# Nanobody design against a carrier domain-containing protein

The target is a carrier domain-containing protein from Eubacteriales: MKEITKEEILEIVNSVQGVEVTINQCDDNLLELGLDSIKFIQIIVSLEETFECEIPDEKLLLTEMNSISKMLEVIQLAVSESNKSTFESSDI

The starting nanobody, numbered sequentially along its chain, is: QVQLQESGGGLVQAGGSLRLSCAVSGSTFRIRIKDWYRQAPGKQRELVASLVGEGSTVYADSVKGRFTITRDNAKNTVYLQMNSLKPEDTAVYYCHAGPLKNFPSPGPDSYWGQGTQVTVSS

Backbone model:
């Protein structure tokens, strides 16, 4: 399984927000860096399209996804759950 | 088929409050957004507040701090609490439900209520 990287998440955030966030800011709170609520949800849409996953509705919260690092953690889990479901469906 | 029914509109004096309700019935599969729009005479329909997923909320700047969107999962109902109302808030308010992929715009597979009039007198 190819690992999703912070750089991939960062590229998506910078393409939507229009504010330059650097790799050194991956743990910084994006709302404090100027991300508005509408752009936050648009980033979520782009993440789901890019990584072909569905983020659980309970994780669609600013407290759960307000940094690049938190977005990565949630996306890695969402992709892993998709692969686990496929694996269990074809196992035994 | 999703059906939306608004209630709670009416006439209120400036500075007053109203609570709008939107009862959601039918199949809600893939409905990840429930929100409120409003349309004043001669203007385009505009987003007021969105409830995304199970609790992420978005507000238009013009209502932030005065309006609150909430939900009651047991009743499958979404509310808009409107406080400190201004004459500029006068509009028909519409409940909307749809998939996440079109945010912040309505798109295919959108469902709308009939609308409820809110009138704020000065």

All structures and effects described here are computed predictions that have not been verified by measurement.

## Mutant 1: V58T

In the binder's CDR2, V58 packs against the target's helical residues S37 and I38. The predicted affinity of V58T comes out about even with the starting design, which remains the running best. Threonine keeps S37 but loses I38. Its resemblance to valine in shape probably makes the added hydroxyl tolerable.

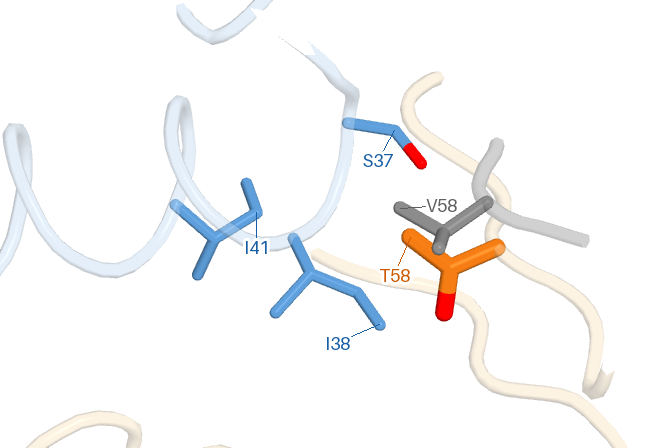
V58T near target S37, I38 and I41, with the old side chain gray, the new one orange and target residues blue. Only one of the repeated predictions is pictured each time, with dashes for its possible hydrogen bonds; the discussion ignores those that don't recur across predictions.

## Mutant 2: E54S+S56Q

Also in CDR2, the binder's E54 lies against target D57, and S56 hydrogen-bonds to the backbone of target L60. Modelling E54S+S56Q suggests better binding, and this becomes the running best.

S54 stays against D57 and hydrogen-bonds to its backbone. The longer Q56 reaches target F40 and L61 and bonds to the backbone of L62. Binder V52 and L100 also gain contacts, with target L60 and I41 respectively. Relief of repulsion between two carboxylates and glutamine's extra reach are both plausible causes, though neither is tested alone.

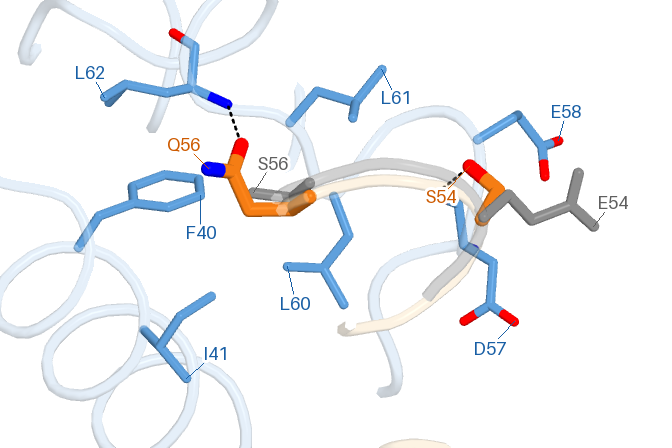
S56Q and E54S with target F40, I41, D57, E58, L60, L61 and L62.

## Mutant 3: R32P+G53I+L100M

R32 in CDR1 forms salt bridges with target E48, E54 and D57 and hydrogen-bonds to the backbone of I55. Binder G53 grazes D57, while L100 in CDR3 rests on target I41 and V45. Together, the substitutions yield a binder predicted to grip far less firmly, and they are discarded.

No reliable pose emerges. Proline can supply neither arginine's charge nor its hydrogen bonds, making R32P a likely cause, although isoleucine could also crowd the loop at 53.

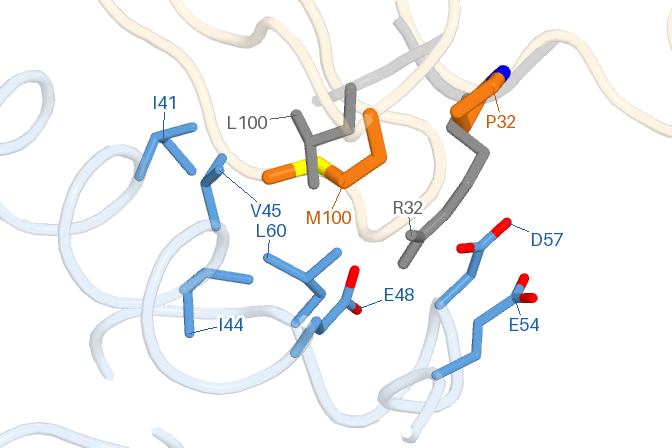
L100M and R32P laid onto the earlier design's pose, with target I41, I44, V45, E48, E54, D57 and L60.

## Mutant 4: S54H+Q56I+L100F

Binder S54 and Q56 bond to the target backbone at D57 and L62, and L100 contacts target I41 and V45. With these substitutions, predicted binding goes down, so mutant 2 remains the running best.

H54 makes a backbone bond with D57 and touches E58. I56 packs against target F40, I41, L60 and L61, and F100 extends to I44 and E48. However, the bond to L62 disappears, as does binder V52's contact with L60. Broader packing may not compensate for these losses.

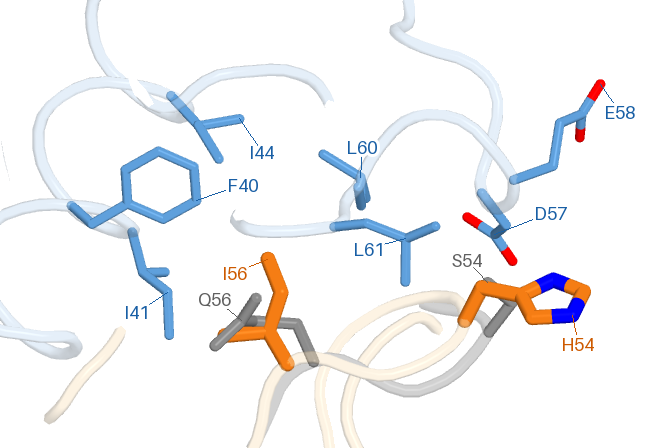
Q56I and S54H with target F40, I41, I44, D57, E58, L60 and L61.

## Mutant 5: Q56W+V58N+K101L

Binder Q56 contacts target F40, L61 and L62, V58 covers S37 and I38, and K101 in CDR3 brushes V45 and E49. The computed affinity falls far behind the running best, and the mutant is dropped.

The model cannot place it with confidence. Tryptophan may be too bulky for glutamine's site, and asparagine is a polar partner for I38, but the blame cannot be divided.

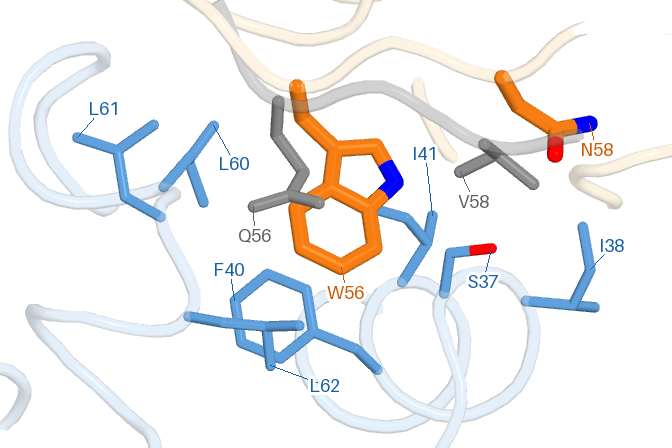
Q56W and V58N with target S37, I38, F40, I41, L60, L61 and L62.

## Mutant 6: V52M+T57L+Y59Q

In CDR2, V52 packs against target I41 and L60, while T57 and Y59 only skim S37. The calculation suggests poorer binding, and the substitutions are not kept.

M52 retains valine's partners, L57 remains marginal, and Q59 gains a hydrogen bond to S37 involving the backbone. Binder S54 leaves target D57 for L60 and L61. This rearrangement may cost more than the new bond returns.

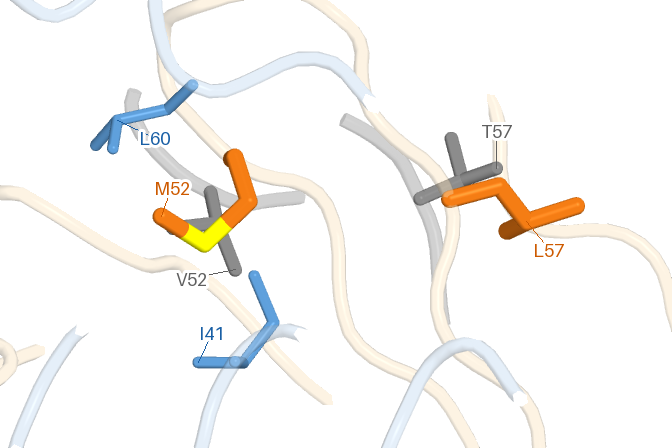
V52M and T57L with target I41 and L60.

## Mutant 7: V52W+Q56Y+F103V

Binder V52 meets target I41 and L60, Q56 meets F40, L61 and L62, and F103 in CDR3 lies on I38 and I41. The resulting binder is expected to hold the target much less firmly, leaving the running best unchanged.

No trustworthy complex is found. Two large rings may overfill the CDR2 contact, while valine at 103 would cover less hydrophobic surface than phenylalanine.

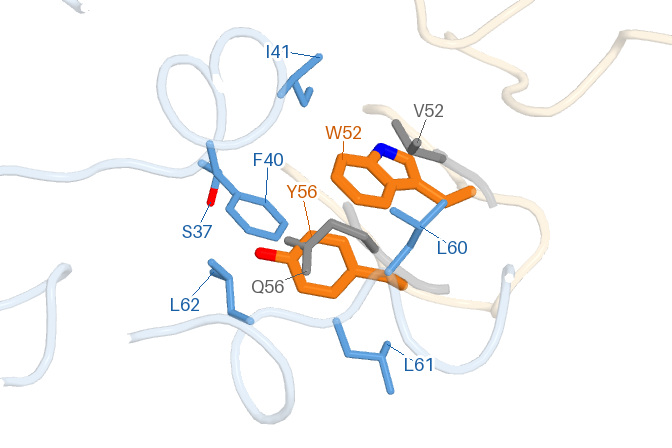
Q56Y and V52W with target S37, F40, I41, L60, L61 and L62.

## Mutant 8: F29S+G55A+S110G

Neither F29 in CDR1 nor S110 in CDR3 contacts the target consistently, and G55 in CDR2 only grazes target L61. Predicted binding goes up, and all three substitutions join the running best.

The contacts are essentially unchanged and do not explain the gain. An effect on loop shape or flexibility is possible, but no single substitution can be credited.

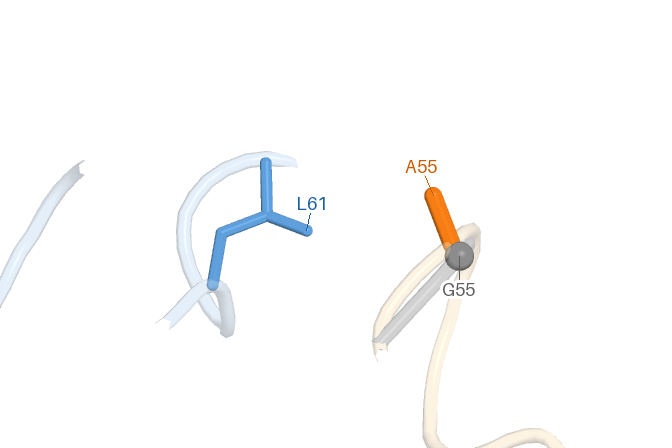
G55A beside target L61.

## Mutant 9: K101Y

The binder's K101 makes only glancing contact with target V45. The modelled affinity of K101Y comes out about even, so lysine stays. Tyrosine touches V45 just as lightly, suggesting that neither charge nor an aromatic ring contributes much here.

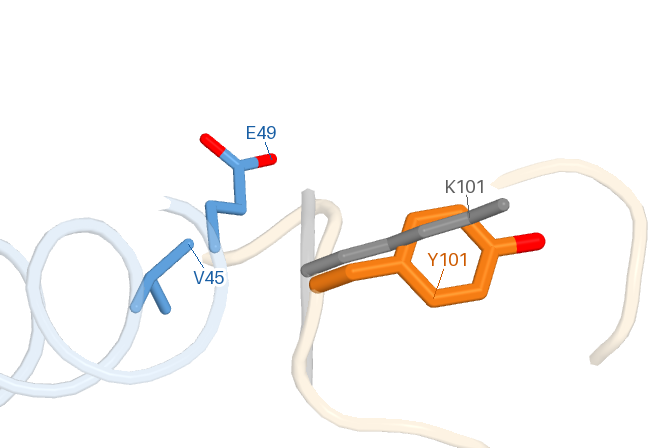
K101Y with target V45 and E49.

## Mutant 10: P104L

P104 in CDR3 packs against target Q42. Modelling P104L suggests better binding, and it is carried forward as the running best.

Leucine itself only brushes target I38 and Q42. Elsewhere, binder S54 gains a backbone-to-backbone hydrogen bond with target D57, while V52 loses L60 and L100 loses I41. Direct packing does not account for the gain. Removing proline's backbone constraint may let the binder settle differently.

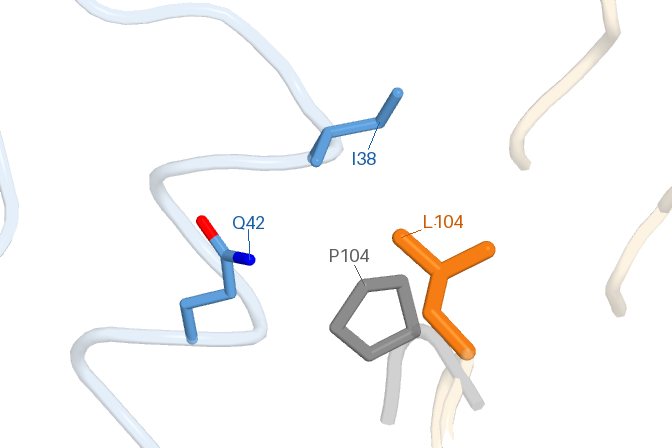
P104L with target I38 and Q42.

## Mutant 11: A55L

Binder A55 just reaches target L61. A55L yields a binder predicted to grip about as firmly as the running best, and alanine is retained. Leucine does pack against L61, but this contact apparently adds little, perhaps because it lies at the rim of the interface.

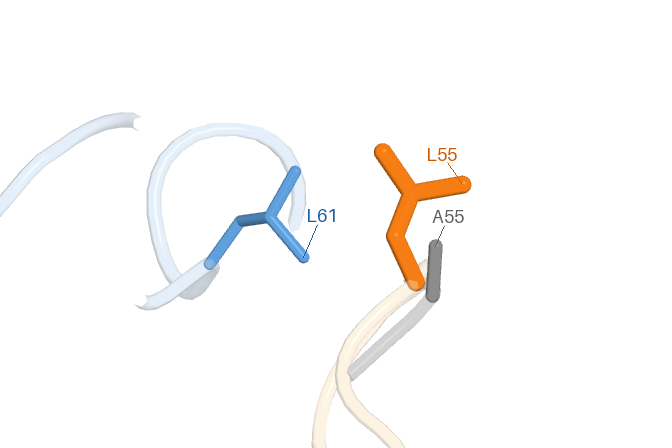
A55L beside target L61.

## Mutant 12: L100M

Binder L100 now packs against target V45 and L60. With L100M, predicted binding stays about where it is, and leucine is kept.

Methionine holds both partners and adds I44, and binder V52 regains target L60. Meanwhile, R32 loses its packing against target E54, and binder S54 loses its backbone bond to D57. These changes may cancel. The tolerance also suggests that R32P or G53I caused the decline in mutant 3.

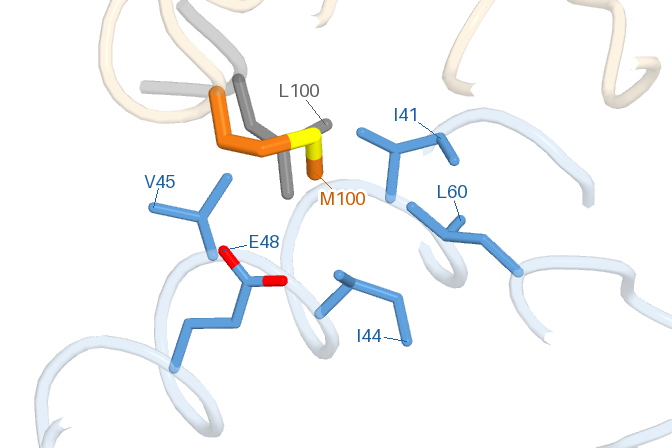
L100M with target I41, I44, V45, E48 and L60.

## Mutant 13: V58E+L100F+L104F

Binder V58 rests on target S37 and I38, L100 rests on V45 and L60, and L104 skims I38 and Q42. The predicted affinity comes out far behind, and the mutant is set aside.

There is no dependable pose to inspect. Glutamate would bring a charge against hydrophobic I38 on an already acidic target, and the added rings could crowd CDR3.

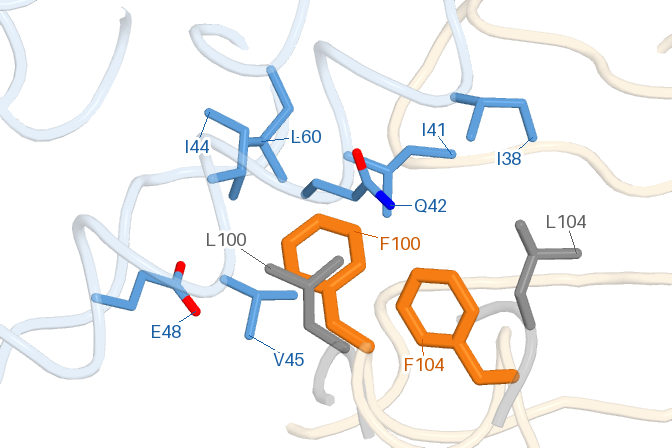
L100F and L104F with target I38, I41, Q42, I44, V45, E48 and L60.

## Mutant 14: S54G+F103N

Binder S54 shares a backbone hydrogen bond with target D57, and F103 packs across I38, I41 and Q42. The model suggests much poorer binding, so the running best stands.

G54 and N103 retain only faint contact with D57 and Q42 respectively. Losing the ring from the target's hydrophobic helix face is probably costly, although glycine may also contribute by loosening CDR2.

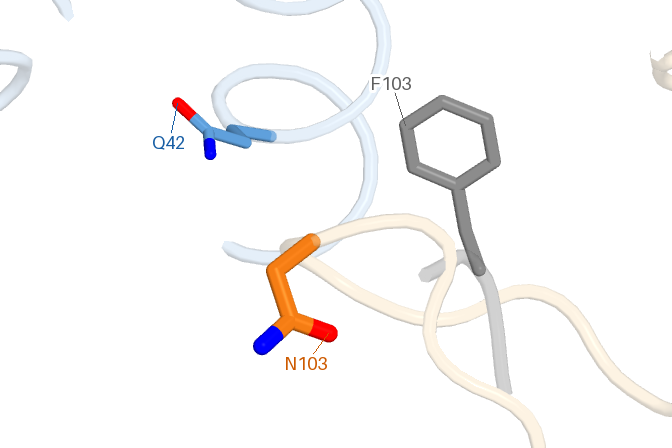
F103N beside target Q42, with the old binder laid onto the new pose.

## Mutant 15: K101R+S105N

In CDR3, K101 lightly touches target V45 and E49, and S105 has no lasting contact. The pair gives an expected grip about as firm as the running best's and is not adopted. Arginine forms no salt bridge with E49, and N105 remains unengaged, consistent with both positions being peripheral.

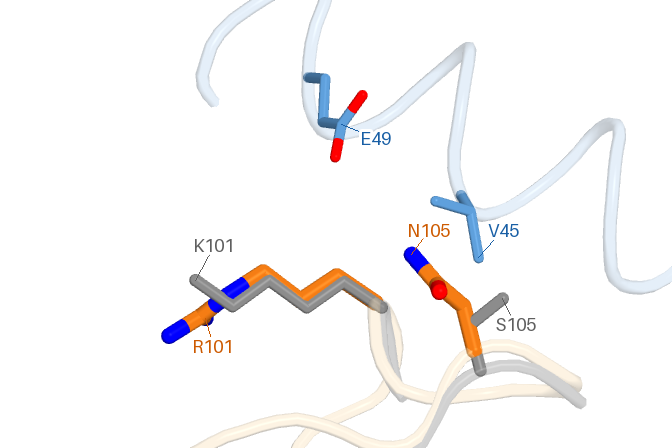
K101R and S105N with target V45 and E49.

## Mutant 16: V52L+G53Y+L100I

Binder V52 contacts target I41, G53 grazes D57 and L60, and L100 packs against V45 and L60. Computed binding goes down, and the substitutions are discarded.

L52 adds L60 and Y53 leans on D57, but I100 trades both its partners for I41. Binder S54 again shifts from target D57 to L60 and L61. The same shift accompanies the decline in mutant 6, which also enlarges residue 52, so extra bulk here may displace the loop.

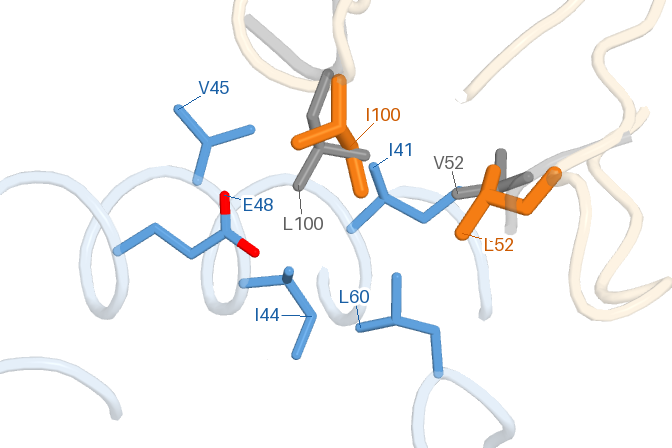
L100I and V52L with target I41, I44, V45, E48 and L60.

## Mutant 17: R32M+A55V+F103V

Binder R32 pairs with target E48, E54 and D57, A55 brushes L61, and F103 covers I38, I41 and Q42. The predicted affinity falls far behind the running best, and this mutant is also dropped.

No convincing pose is obtained. Because position 55 tolerates leucine, the likelier causes are the lost charge at 32 and the lost ring at 103.

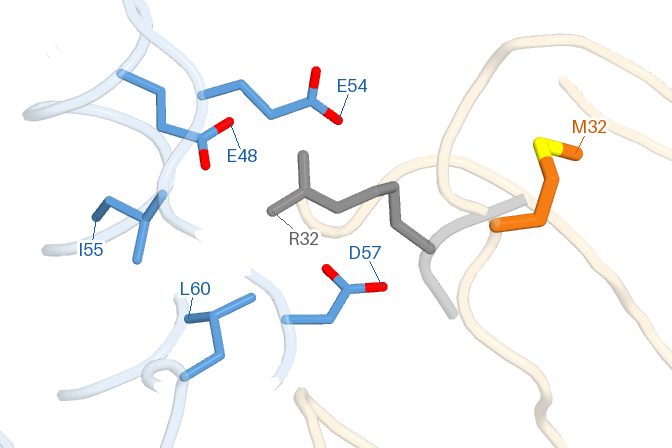
R32M laid onto the earlier design's pose, with target E48, E54, I55, D57 and L60.

## What the target wants from a binder

The best design overall is mutant 10, carrying F29S+E54S+G55A+S56Q+P104L+S110G. It has a confidently modelled interface and is predicted to bind far better than the starting design.

Its sequence is: QVQLQESGGGLVQAGGSLRLSCAVSGSTSRIRIKDWYRQAPGKQRELVASLVGSAQTVYADSVKGRFTITRDNAKNTVYLQMNSLKPEDTAVYYCHAGPLKNFLSPGPDGYWGQGTQVTVSS

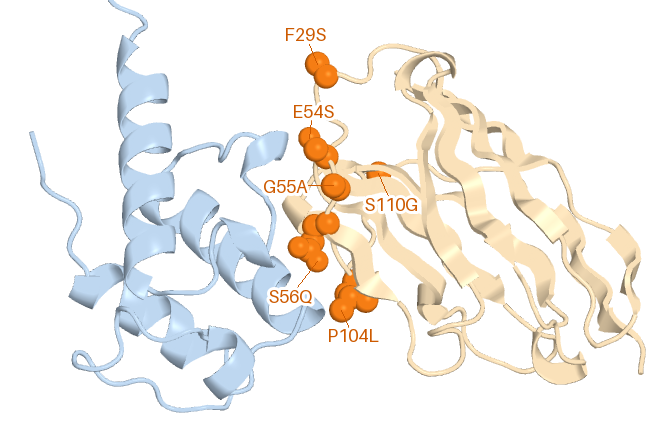
The whole final complex, with the target pale blue, the binder pale orange and side chains that differ from the start as orange spheres.

The predictions favor a positive charge facing the target's acidic cluster and well-fitted hydrophobic groups along its helix. Binder R32 supplies the charge for target E48, E54 and D57, and F103 supplies a ring for I38, I41 and Q42. Every mutant replacing either fares far worse, though always alongside other substitutions. Position 100 suits leucine or methionine against target V45 and L60.

In CDR2, the predictions favor a compact valine at 52 against target I41, and valine or threonine at 58 beside S37. They also favor serine at 54, next to target D57, paired with glutamine at 56, which packs against F40 and L61 while bonding to the L62 backbone. In CDR3, leucine is preferred to proline at 104, probably for an indirect reason. Positions 55, 101 and 105 accept some variation with little predicted effect.

The combinations to avoid, by these predictions, include those that add bulk at 52 or 53, put large rings at 56 or 100, or place an acid at 58. Extra contacts alone are a poor guide, especially when they come at the expense of hydrogen bonds to the target's backbone.